Antibody Fv variants against cytochrome c

The target was cytochrome c from Burkholderiales.

Target sequence: MPRFRLRTVRWYGIVLGGGALLLPCAFAQAQTPDPAQLAEGKLLFQKQANPACATCHTLKDAGSTGAIGPNLDDTGPSKDDIRGVLHSGLGAMPQFDDHLSKDQIDALVNYVFWATHPH

Starting Fv, numbered sequentially along each chain: VH: EVQLVQSGAEVKKPGSSVKVSCKASGYTSRIYIDSWVRQAPGQGLEWMGVIDPLFRYTNYAQKFQGRVTITADESTSTAYMELSSLRSEDTAVYYCAREIASYGGSKIYWGQGTLVTVSS VL: NFMLTQPHSVSESPGKTVTISCTRSSGSITDLPVQWYQQRPGSAPTTVIYENSKRMSGVPDRFSGSIDSSSNSASLTISGLKTEDEADYYCQSWGNYSNSMVFGGGTKLTVL

In silico complex, binder last:
Amino acid sequence: MPRFRLRTVRWYGIVLGGGALLLPCAFAQAQTPDPAQLAEGKLLFQKQANPACATCHTLKDAGSTGAIGPNLDDTGPSKDDIRGVLHSGLGAMPQFDDHLSKDQIDALVNYVFWATHPH
Amino acid sequence: EVQLVQSGAEVKKPGSSVKVSCKASGYTSRIYIDSWVRQAPGQGLEWMGVIDPLFRYTNYAQKFQGRVTITADESTSTAYMELSSLRSEDTAVYYCAREIASYGGSKIYWGQGTLVTVSS
Amino acid sequence: NFMLTQPHSVSESPGKTVTISCTRSSGSITDLPVQWYQQRPGSAPTTVIYENSKRMSGVPDRFSGSIDSSSNSASLTISGLKTEDEADYYCQSWGNYSNSMVFGGGTKLTVL
Repeated sequence: MPRFRLRTVRWYGIVLGGGALLLPCAFAQAQTPDPAQLAEGKLLFQKQANPACATCHTLKDAGSTGAIGPNLDDTGPSKDDIRGVLHSGLGAMPQFDDHLSKDQIDALVNYVFWATHPH
Repeated sequence: EVQLVQSGAEVKKPGSSVKVSCKASGYTSRIYIDSWVRQAPGQGLEWMGVIDPLFRYTNYAQKFQGRVTITADESTSTAYMELSSLRSEDTAVYYCAREIASYGGSKIYWGQGTLVTVSS
Repeated sequence: NFMLTQPHSVSESPGKTVTISCTRSSGSITDLPVQWYQQRPGSAPTTVIYENSKRMSGVPDRFSGSIDSSSNSASLTISGLKTEDEADYYCQSWGNYSNSMVFGGGTKLTVL
């Protein structure tokens, strides 16, 4: 005979003193890309990064056909991975954070992520 | 601290295949490429191909296209190079060379080499 | 594709300085990162310089790498030569597509 035991969990009520301070929770912002940042990232990708990303990478949204590096359309990388490779370089890809600002790196990361994922 | 350990030396007959392994340890980044390079006796370094597991591509030197296959098992940090239709001129030391992303730039590390001897 | 041309051999006395050149045949040497490898007889290559001029951990500061756009070349310079520096040295850069490696022909350094 199978015996089922229901475990009742009793929690003692918390005595609430008058005047609880409710700190507003910081609402996590949606990960909606800023159109101006996407436009900056696209322009950096196409032309303004040194070297330009489009010279080495295929990415359909950017209209680029470079083949020195991987075709990015097939990859779907995370933002952390894109940022990591921009920081460290890899193979033919140089480091970029020695001459691009944090805001320029952020724009590139957000653009490449947006361009390689459903939207 | 980064170590690349390759499988042991092999003696092969012409027309057979060889599969060399390269297991990495001593790092945590998943941003890397693994290249295979061979060196015939008394000769220089000859690139054979590359795998990028993160960005999911392989590329092979034209000389080896159709005979070489490079694969990776990311769960064990191990890459493999298989060379088929072996000839006596394939006698060489085969190296894996792995470029691993790290803070301050990416660096290339070399395995100890695997001697493959092709003889009748 | 392009070629990387190195002298076949160089020699110099202990304590002196040697420079090993690596000349790119087409395109610019500045386009892509250059590495230098040391290979002692019977041993695997080891990286001494990465990204043009950065030293691997444990490599003495008497080893230096440089790029010269006017001669379209990379150079490995070894000062204060020691007998243990006797080895083959290879430069390497990246080819036209998908992270193909391009090696120089190698330079045998003899320390007399």

All structures and outcomes here were computed predictions, and none was checked by experiment.

1. The first variant combined heavy Y57->F, heavy G105->T and light N99->Q. Heavy Y57 had rested on target P70, heavy G105 had grazed target S88 and Q95, and light N99 had hydrogen-bonded to the target backbone at I68 and A92. The calculation strongly favored the variant over the start, making it the running best. F57 covered target I68, G69 and P70, T105 stayed peripheral, and Q99 lay against target G91 while bonding to the backbone of L90 and A92. Heavy R56 and G104 gained hydrogen bonds, while heavy S106 lost its own. Broader loop contact may have helped, but no single mutation could be credited.

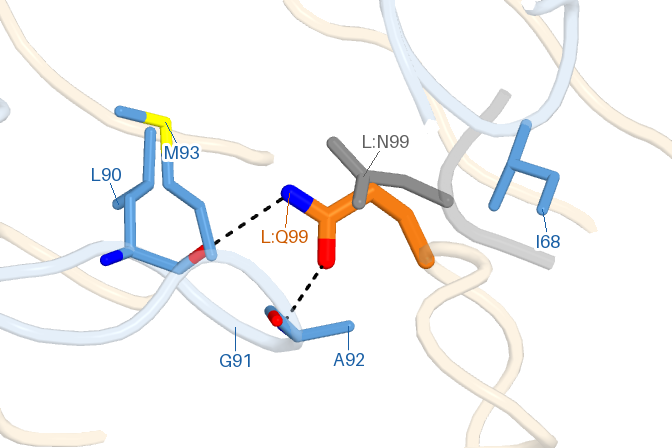
Light N99->Q near target I68, L90, G91 and A92, with the old side chain gray, the new one orange and target residues blue. Dashes in these pictures mark polar contacts in a single prediction; the text goes by what most predictions agree on, which may be fewer bonds.

2. Heavy R30->H replaced a CDR-H1 arginine that formed a salt bridge with target D81. It was computed to be unfavorable. Histidine still touched D81 and hydrogen-bonded to it, but a mostly neutral ring probably could not replace the attraction between opposite charges.

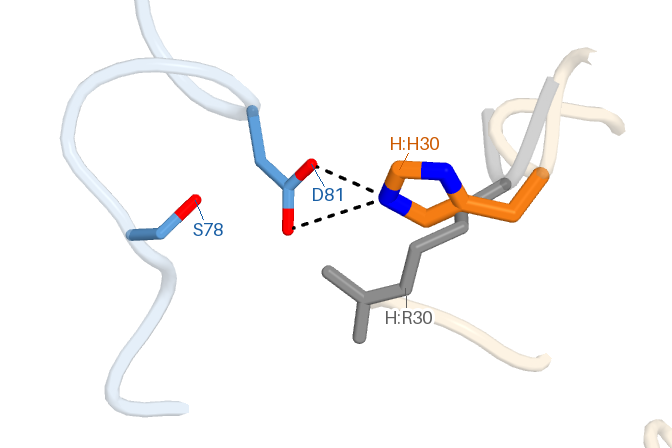
Heavy R30->H beside target S78 and D81.

3. Light Y97->D changed a CDR-L3 tyrosine that only brushed target C56, I68 and A92. This was strongly disfavored by the calculation. The variant could not be placed reliably on the target. Burying a carboxylate near nonpolar residues may have been costly, though the tyrosine's faint contacts did not explain so large an effect.

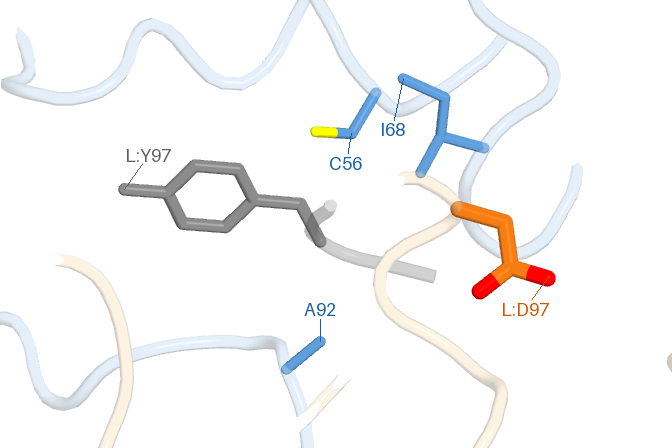
Light Y97->D, overlaid on the earlier design's pose, with target C56, I68 and A92.

4. Light N96->F altered the neighboring position, where asparagine made marginal contact with target I68. The mutation was computed to be favorable and was carried into the running best. The ring settled against target P51 and C56. Light L32 gained contact with target P94, and light Y97 and Q99 with target I68, although Q99 lost its hydrogen bonds. The added nonpolar packing apparently outweighed that loss.

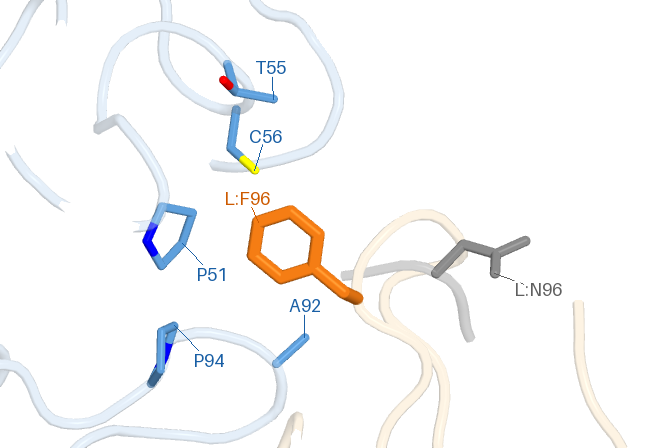
Light N96->F among target P51, T55, C56, A92 and P94.

5. Heavy I33->R, heavy E99->F and light W94->I came together. Both heavy residues had leaned on target L90, with E99 also hydrogen-bonding to the G91 backbone, and light W94 had covered target G91 and A92. The calculation disfavored the set by a wide margin. R33 still met L90, but F99 scarcely reached it and made no hydrogen bond, and I94 kept only G91. The lost bond and reduced packing were both plausible causes.

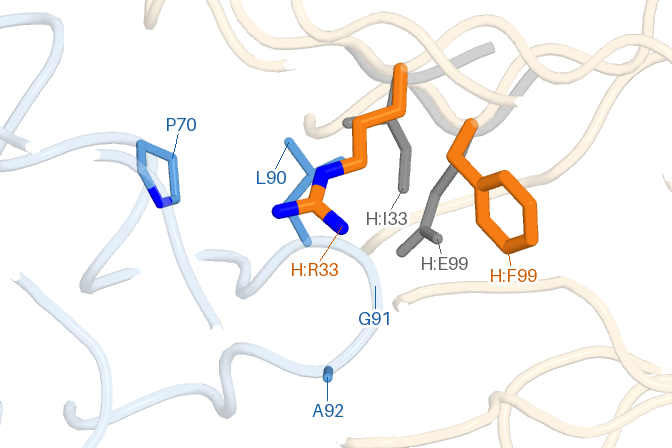
Heavy I33->R and E99->F with target P70, L90, G91 and A92.

6. This variant carried heavy A101->W, heavy T105->P and light Y97->W. Heavy A101 had skimmed target S88, G89 and L90, heavy T105 had skimmed S88, and light Y97 had rested on target I68. The result was computed to be highly unfavorable. Yet W101 hydrogen-bonded to target S88 and the G84 backbone, W97 reached target T55 as well as I68, and P105 stayed marginal. Heavy I31 lost target G84. The contacts explained little, although crowding by the tryptophans or strain from proline was possible.

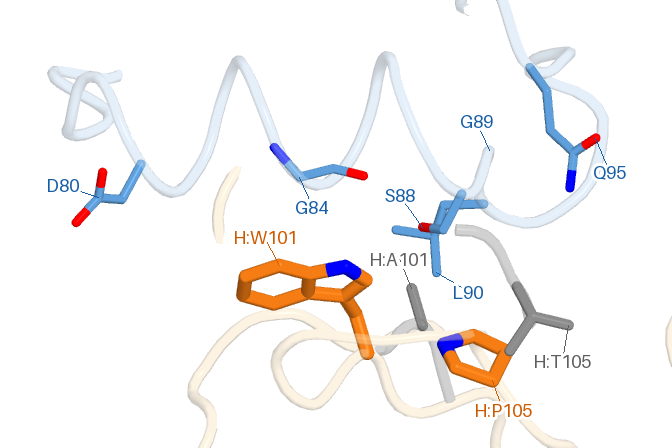
Heavy A101->W and T105->P near target G84, S88, G89 and L90.

7. Heavy F57->S was paired with heavy S106->N. The phenylalanine had spanned target I68, G69 and P70, and the serine had lightly touched target S88 and G89. The pair was disfavored by the calculation. S57 retained only P70, while N106 gained a hydrogen bond to the G89 backbone. Losing the ring's broad cover probably cost more than that bond returned.

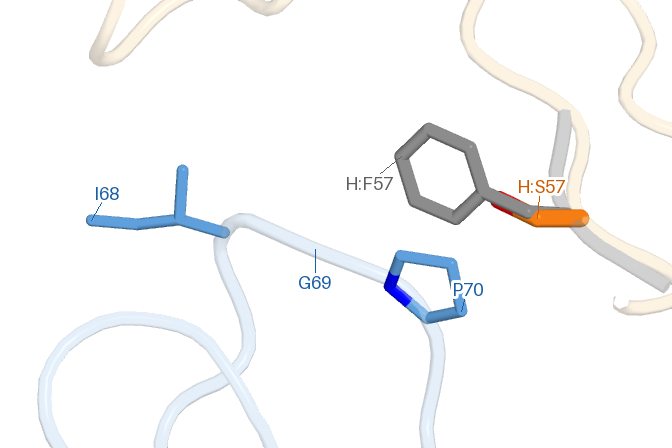
Heavy F57->S beside target I68, G69 and P70.

8. Heavy L54->I and R56->A, both in CDR-H2, accompanied light G95->R. Heavy L54 had sat against target D81, while heavy R56 and light G95 had only grazed target D74 and A92, respectively. The calculation strongly disfavored the combination. I54 barely reached target T75 and D81, and A56 and R95 remained at the fringe. Isoleucine's different branching may have loosened the fit, or CDR-L3 may have needed glycine's flexibility, but the small contact changes left the cause open.

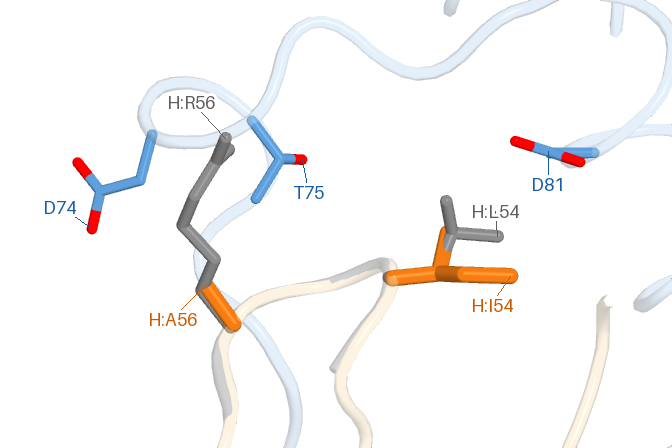
Heavy L54->I and R56->A with target D74, T75 and D81.

9. Light W94->Y, Y97->D and Q99->D all fell in CDR-L3. The tryptophan had lain over target G91 and A92, and the other two had contacted target I68. Together they were computed to be very unfavorable. Y94 kept both partners and D99 hydrogen-bonded to the A92 backbone, but D97 hardly touched I68. Light L32 lost target P94, and light F96 lost target C56. Given variant 3, aspartate at light 97 was the leading suspect.

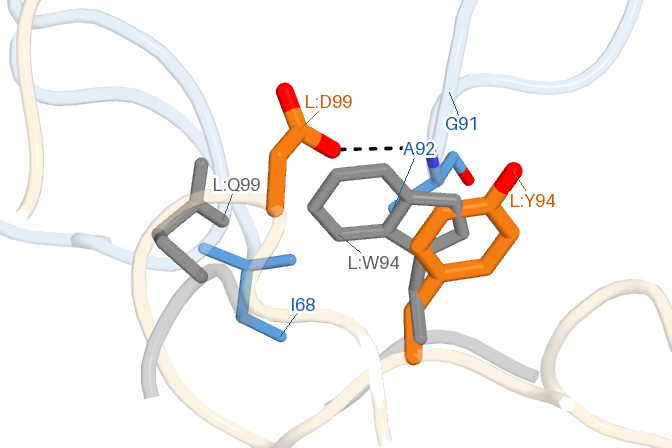
Light W94->Y and Q99->D near target I68, G91 and A92, with the old binder overlaid on the new pose.

10. Heavy I31->L, heavy I33->P and light G95->A were made together. Heavy I31 had contacted target D81 and G84, heavy I33 had met target L90, and light G95 had brushed target A92. This variant was heavily disfavored by the calculation. L31 held no consistent contact, P33 and A95 kept their predecessors' partners, and heavy F57 lost target I68. Leucine's shape, or a proline-induced shift in CDR-H1, may have pulled heavy 31 off the target helix.

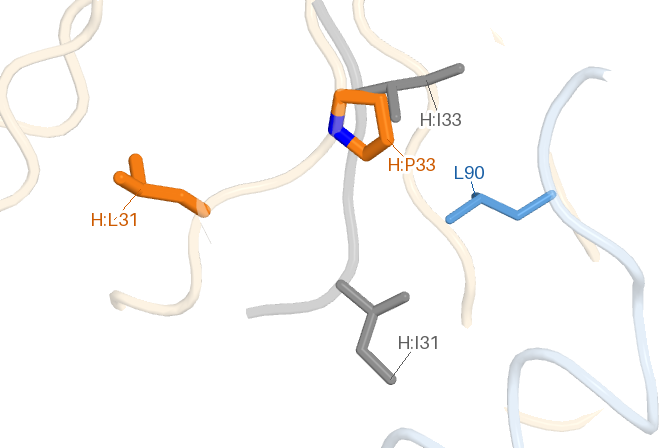
Heavy I31->L and I33->P with target L90, the old binder superimposed on the new pose.

11. Heavy F57->Y restored the starting residue where phenylalanine covered target I68, G69 and P70. The calculation was essentially indifferent, and F57 stayed in the running best. Tyrosine kept all three contacts and added a hydrogen bond to the I68 backbone, which perhaps only repaid the cost of desolvating its hydroxyl. The ring seemed to be what mattered, suggesting that the gain in variant 1 owed more to its other mutations.

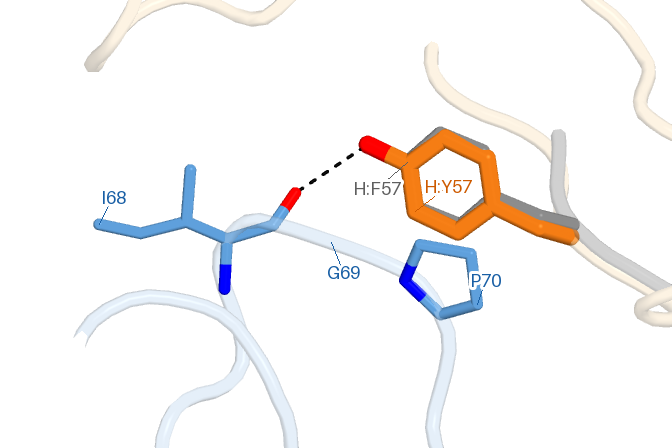
Heavy F57->Y alongside target I68, G69 and P70.

12. The next variant joined heavy Y32->L, L54->W and F55->L. Y32 had grazed target L90, L54 had rested on target D81, and F55 had nestled among target P70, L72, P77 and V85. It was computed to be strongly unfavorable. L32 stayed marginal, W54 spread over target P77, D81 and V85, and L55 met only target P70 and T75. The tryptophan apparently could not make up for removing phenylalanine from that hydrophobic patch, though the effects were not separated.

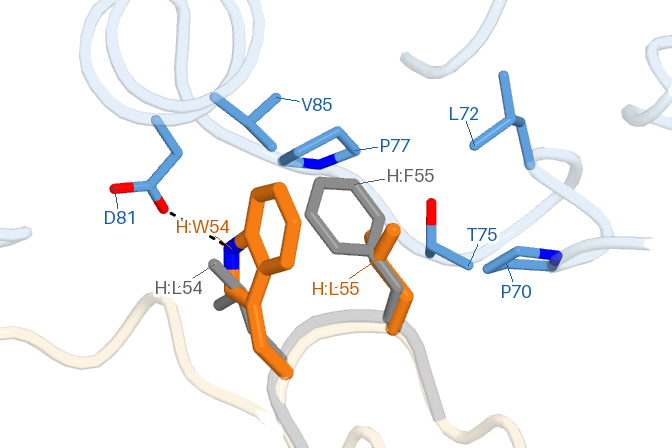
Heavy F55->L and L54->W among target P70, L72, T75, P77, D81 and V85.

13. Heavy F55->I and S106->N were combined with light L32->G. Heavy F55 had occupied the patch around target P70 and L72, heavy S106 had skirted target S88 and G89, and light L32 had touched target A92 and P94. The calculation disfavored this sharply. No dependable pose emerged, so new contacts could not be assigned. Removing nonpolar surface from both chains at once was a likely reason.

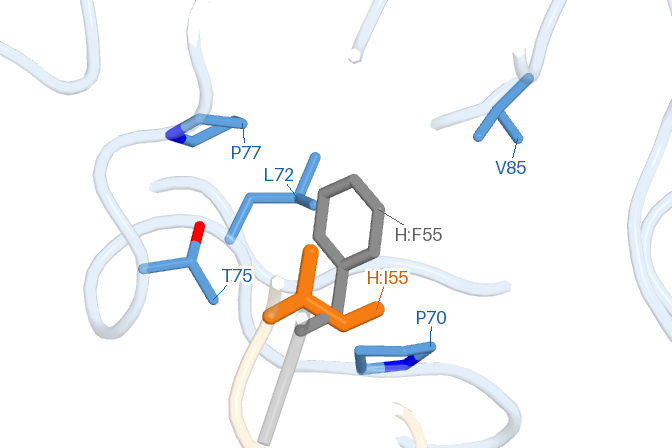
Heavy F55->I with target P70, L72, T75, P77 and V85.

14. Heavy E99->R reversed the charge of the CDR-H3 residue that lay against target L90 and hydrogen-bonded to the G91 backbone. On its own it was computed to be highly unfavorable, and the placement of the Fv became uncertain. An arginine side chain cannot accept a hydrogen bond from a backbone NH and may also have been too long. The loss of the same bond in variant 5 fit this reading.

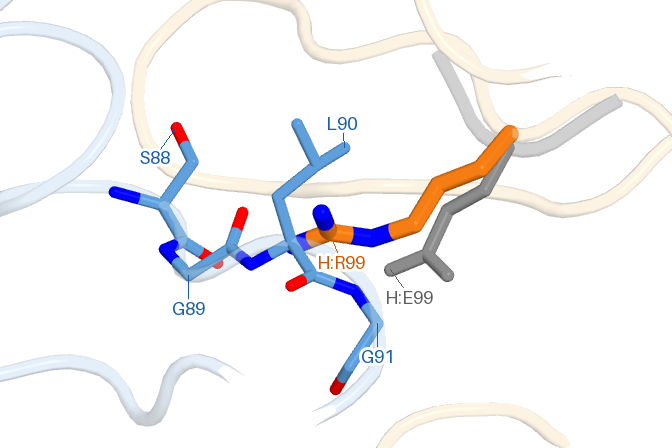
Heavy E99->R, superimposed on the earlier design's pose, near target S88, G89, L90 and G91.

15. Heavy F55->Y came with light Y97->E. The phenylalanine had contacted target P70, L72, P77 and V85, and the tyrosine target I68. The calculation strongly disfavored the pair. Y55 touched target P70, T75 and P77 but lost L72 and V85, while E97 still met I68. Each mutation put a more polar group beside nonpolar surface, and either could have carried the penalty.

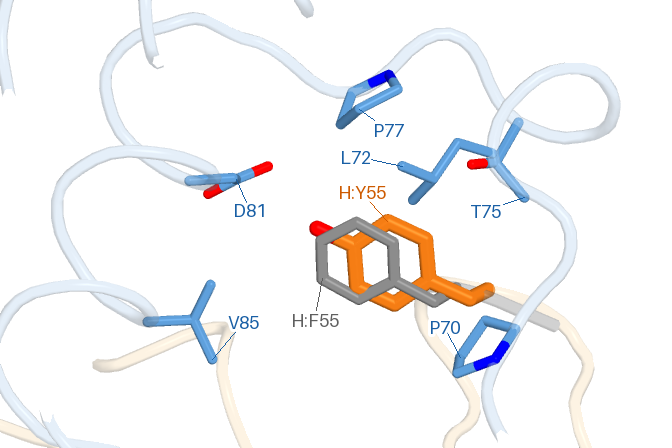
Heavy F55->Y near target P70, L72, T75, P77 and V85.

16. Heavy Y103->G was made alongside light Q99->N, a return to the starting residue. The tyrosine had only brushed target H87, and the glutamine had rested on target I68. The variant was favored by the calculation and became the running best. G103 lightly touched target H87 and S88, while N99 hydrogen-bonded to the I68 backbone and contacted target A92. Light Y97 lost its packing against I68. Glycine may have let CDR-H3 settle closer, or the shorter amide may have fitted better in this background, but neither was tested alone.

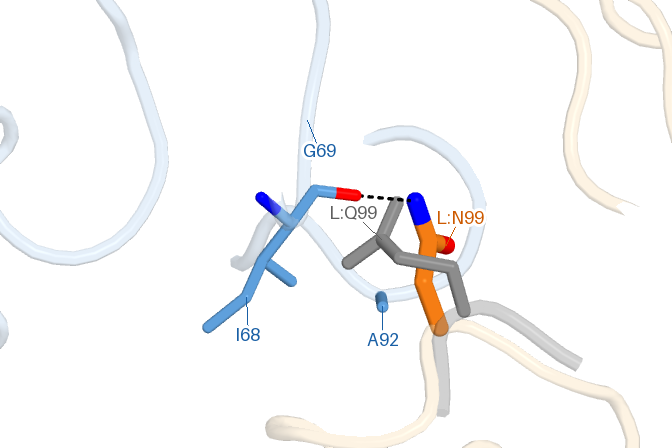
Light Q99->N beside target I68, G69 and A92.

17. Heavy T105->Q changed a residue whose backbone hydrogen-bonded to target S88. The mutation was computed to be roughly neutral, so T105 was retained. Glutamine made the same bond, as might be expected for a contact that did not use the side chain.

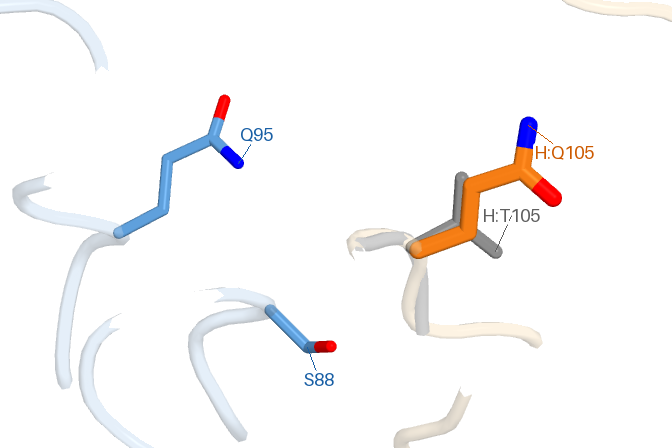
Heavy T105->Q with target S88 and Q95.

Variant 16 was the best overall, strongly favored by the calculation over the start and with a confidently predicted interface. Its net mutations were heavy Y57->F, Y103->G and G105->T, and light N96->F.

Final sequence: VH: EVQLVQSGAEVKKPGSSVKVSCKASGYTSRIYIDSWVRQAPGQGLEWMGVIDPLFRFTNYAQKFQGRVTITADESTSTAYMELSSLRSEDTAVYYCAREIASGGTSKIYWGQGTLVTVSS VL: NFMLTQPHSVSESPGKTVTISCTRSSGSITDLPVQWYQQRPGSAPTTVIYENSKRMSGVPDRFSGSIDSSSNSASLTISGLKTEDEADYYCQSWGFYSNSMVFGGGTKLTVL

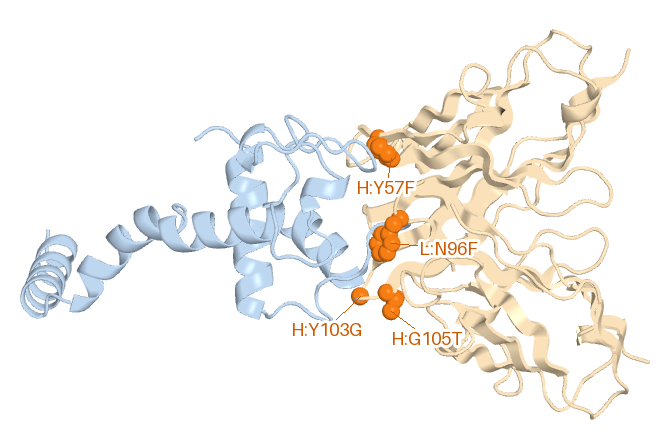
The whole final complex, with the target pale blue, the binder pale orange and side chains that differ from the start as orange spheres.

Against this target, the predictions favored nonpolar cover of the proline- and glycine-rich loops. That meant phenylalanine at heavy 55 against target P70, L72 and P77, phenylalanine or tyrosine at heavy 57 over target I68 to P70, and phenylalanine at light 96 against target P51 and P94. Heavy I31, I33 and L54 and light L32 and W94 supplied further packing, though they were changed only in groups. The preferred polar anchors were arginine at heavy 30 for target D81 and glutamate at heavy 99 for the target G91 backbone. Light N99 bonded to the target I68 backbone, and the main chain of heavy G104 and T105 engaged the region around target S88, with glutamine also tolerated at heavy 105.

The predictions argued against histidine at heavy 30, arginine at heavy 99 and an acidic residue at light 97. They also disfavored every combination that replaced heavy F55, removed the ring at heavy 57 or put proline into a heavy loop, even when new hydrogen bonds appeared.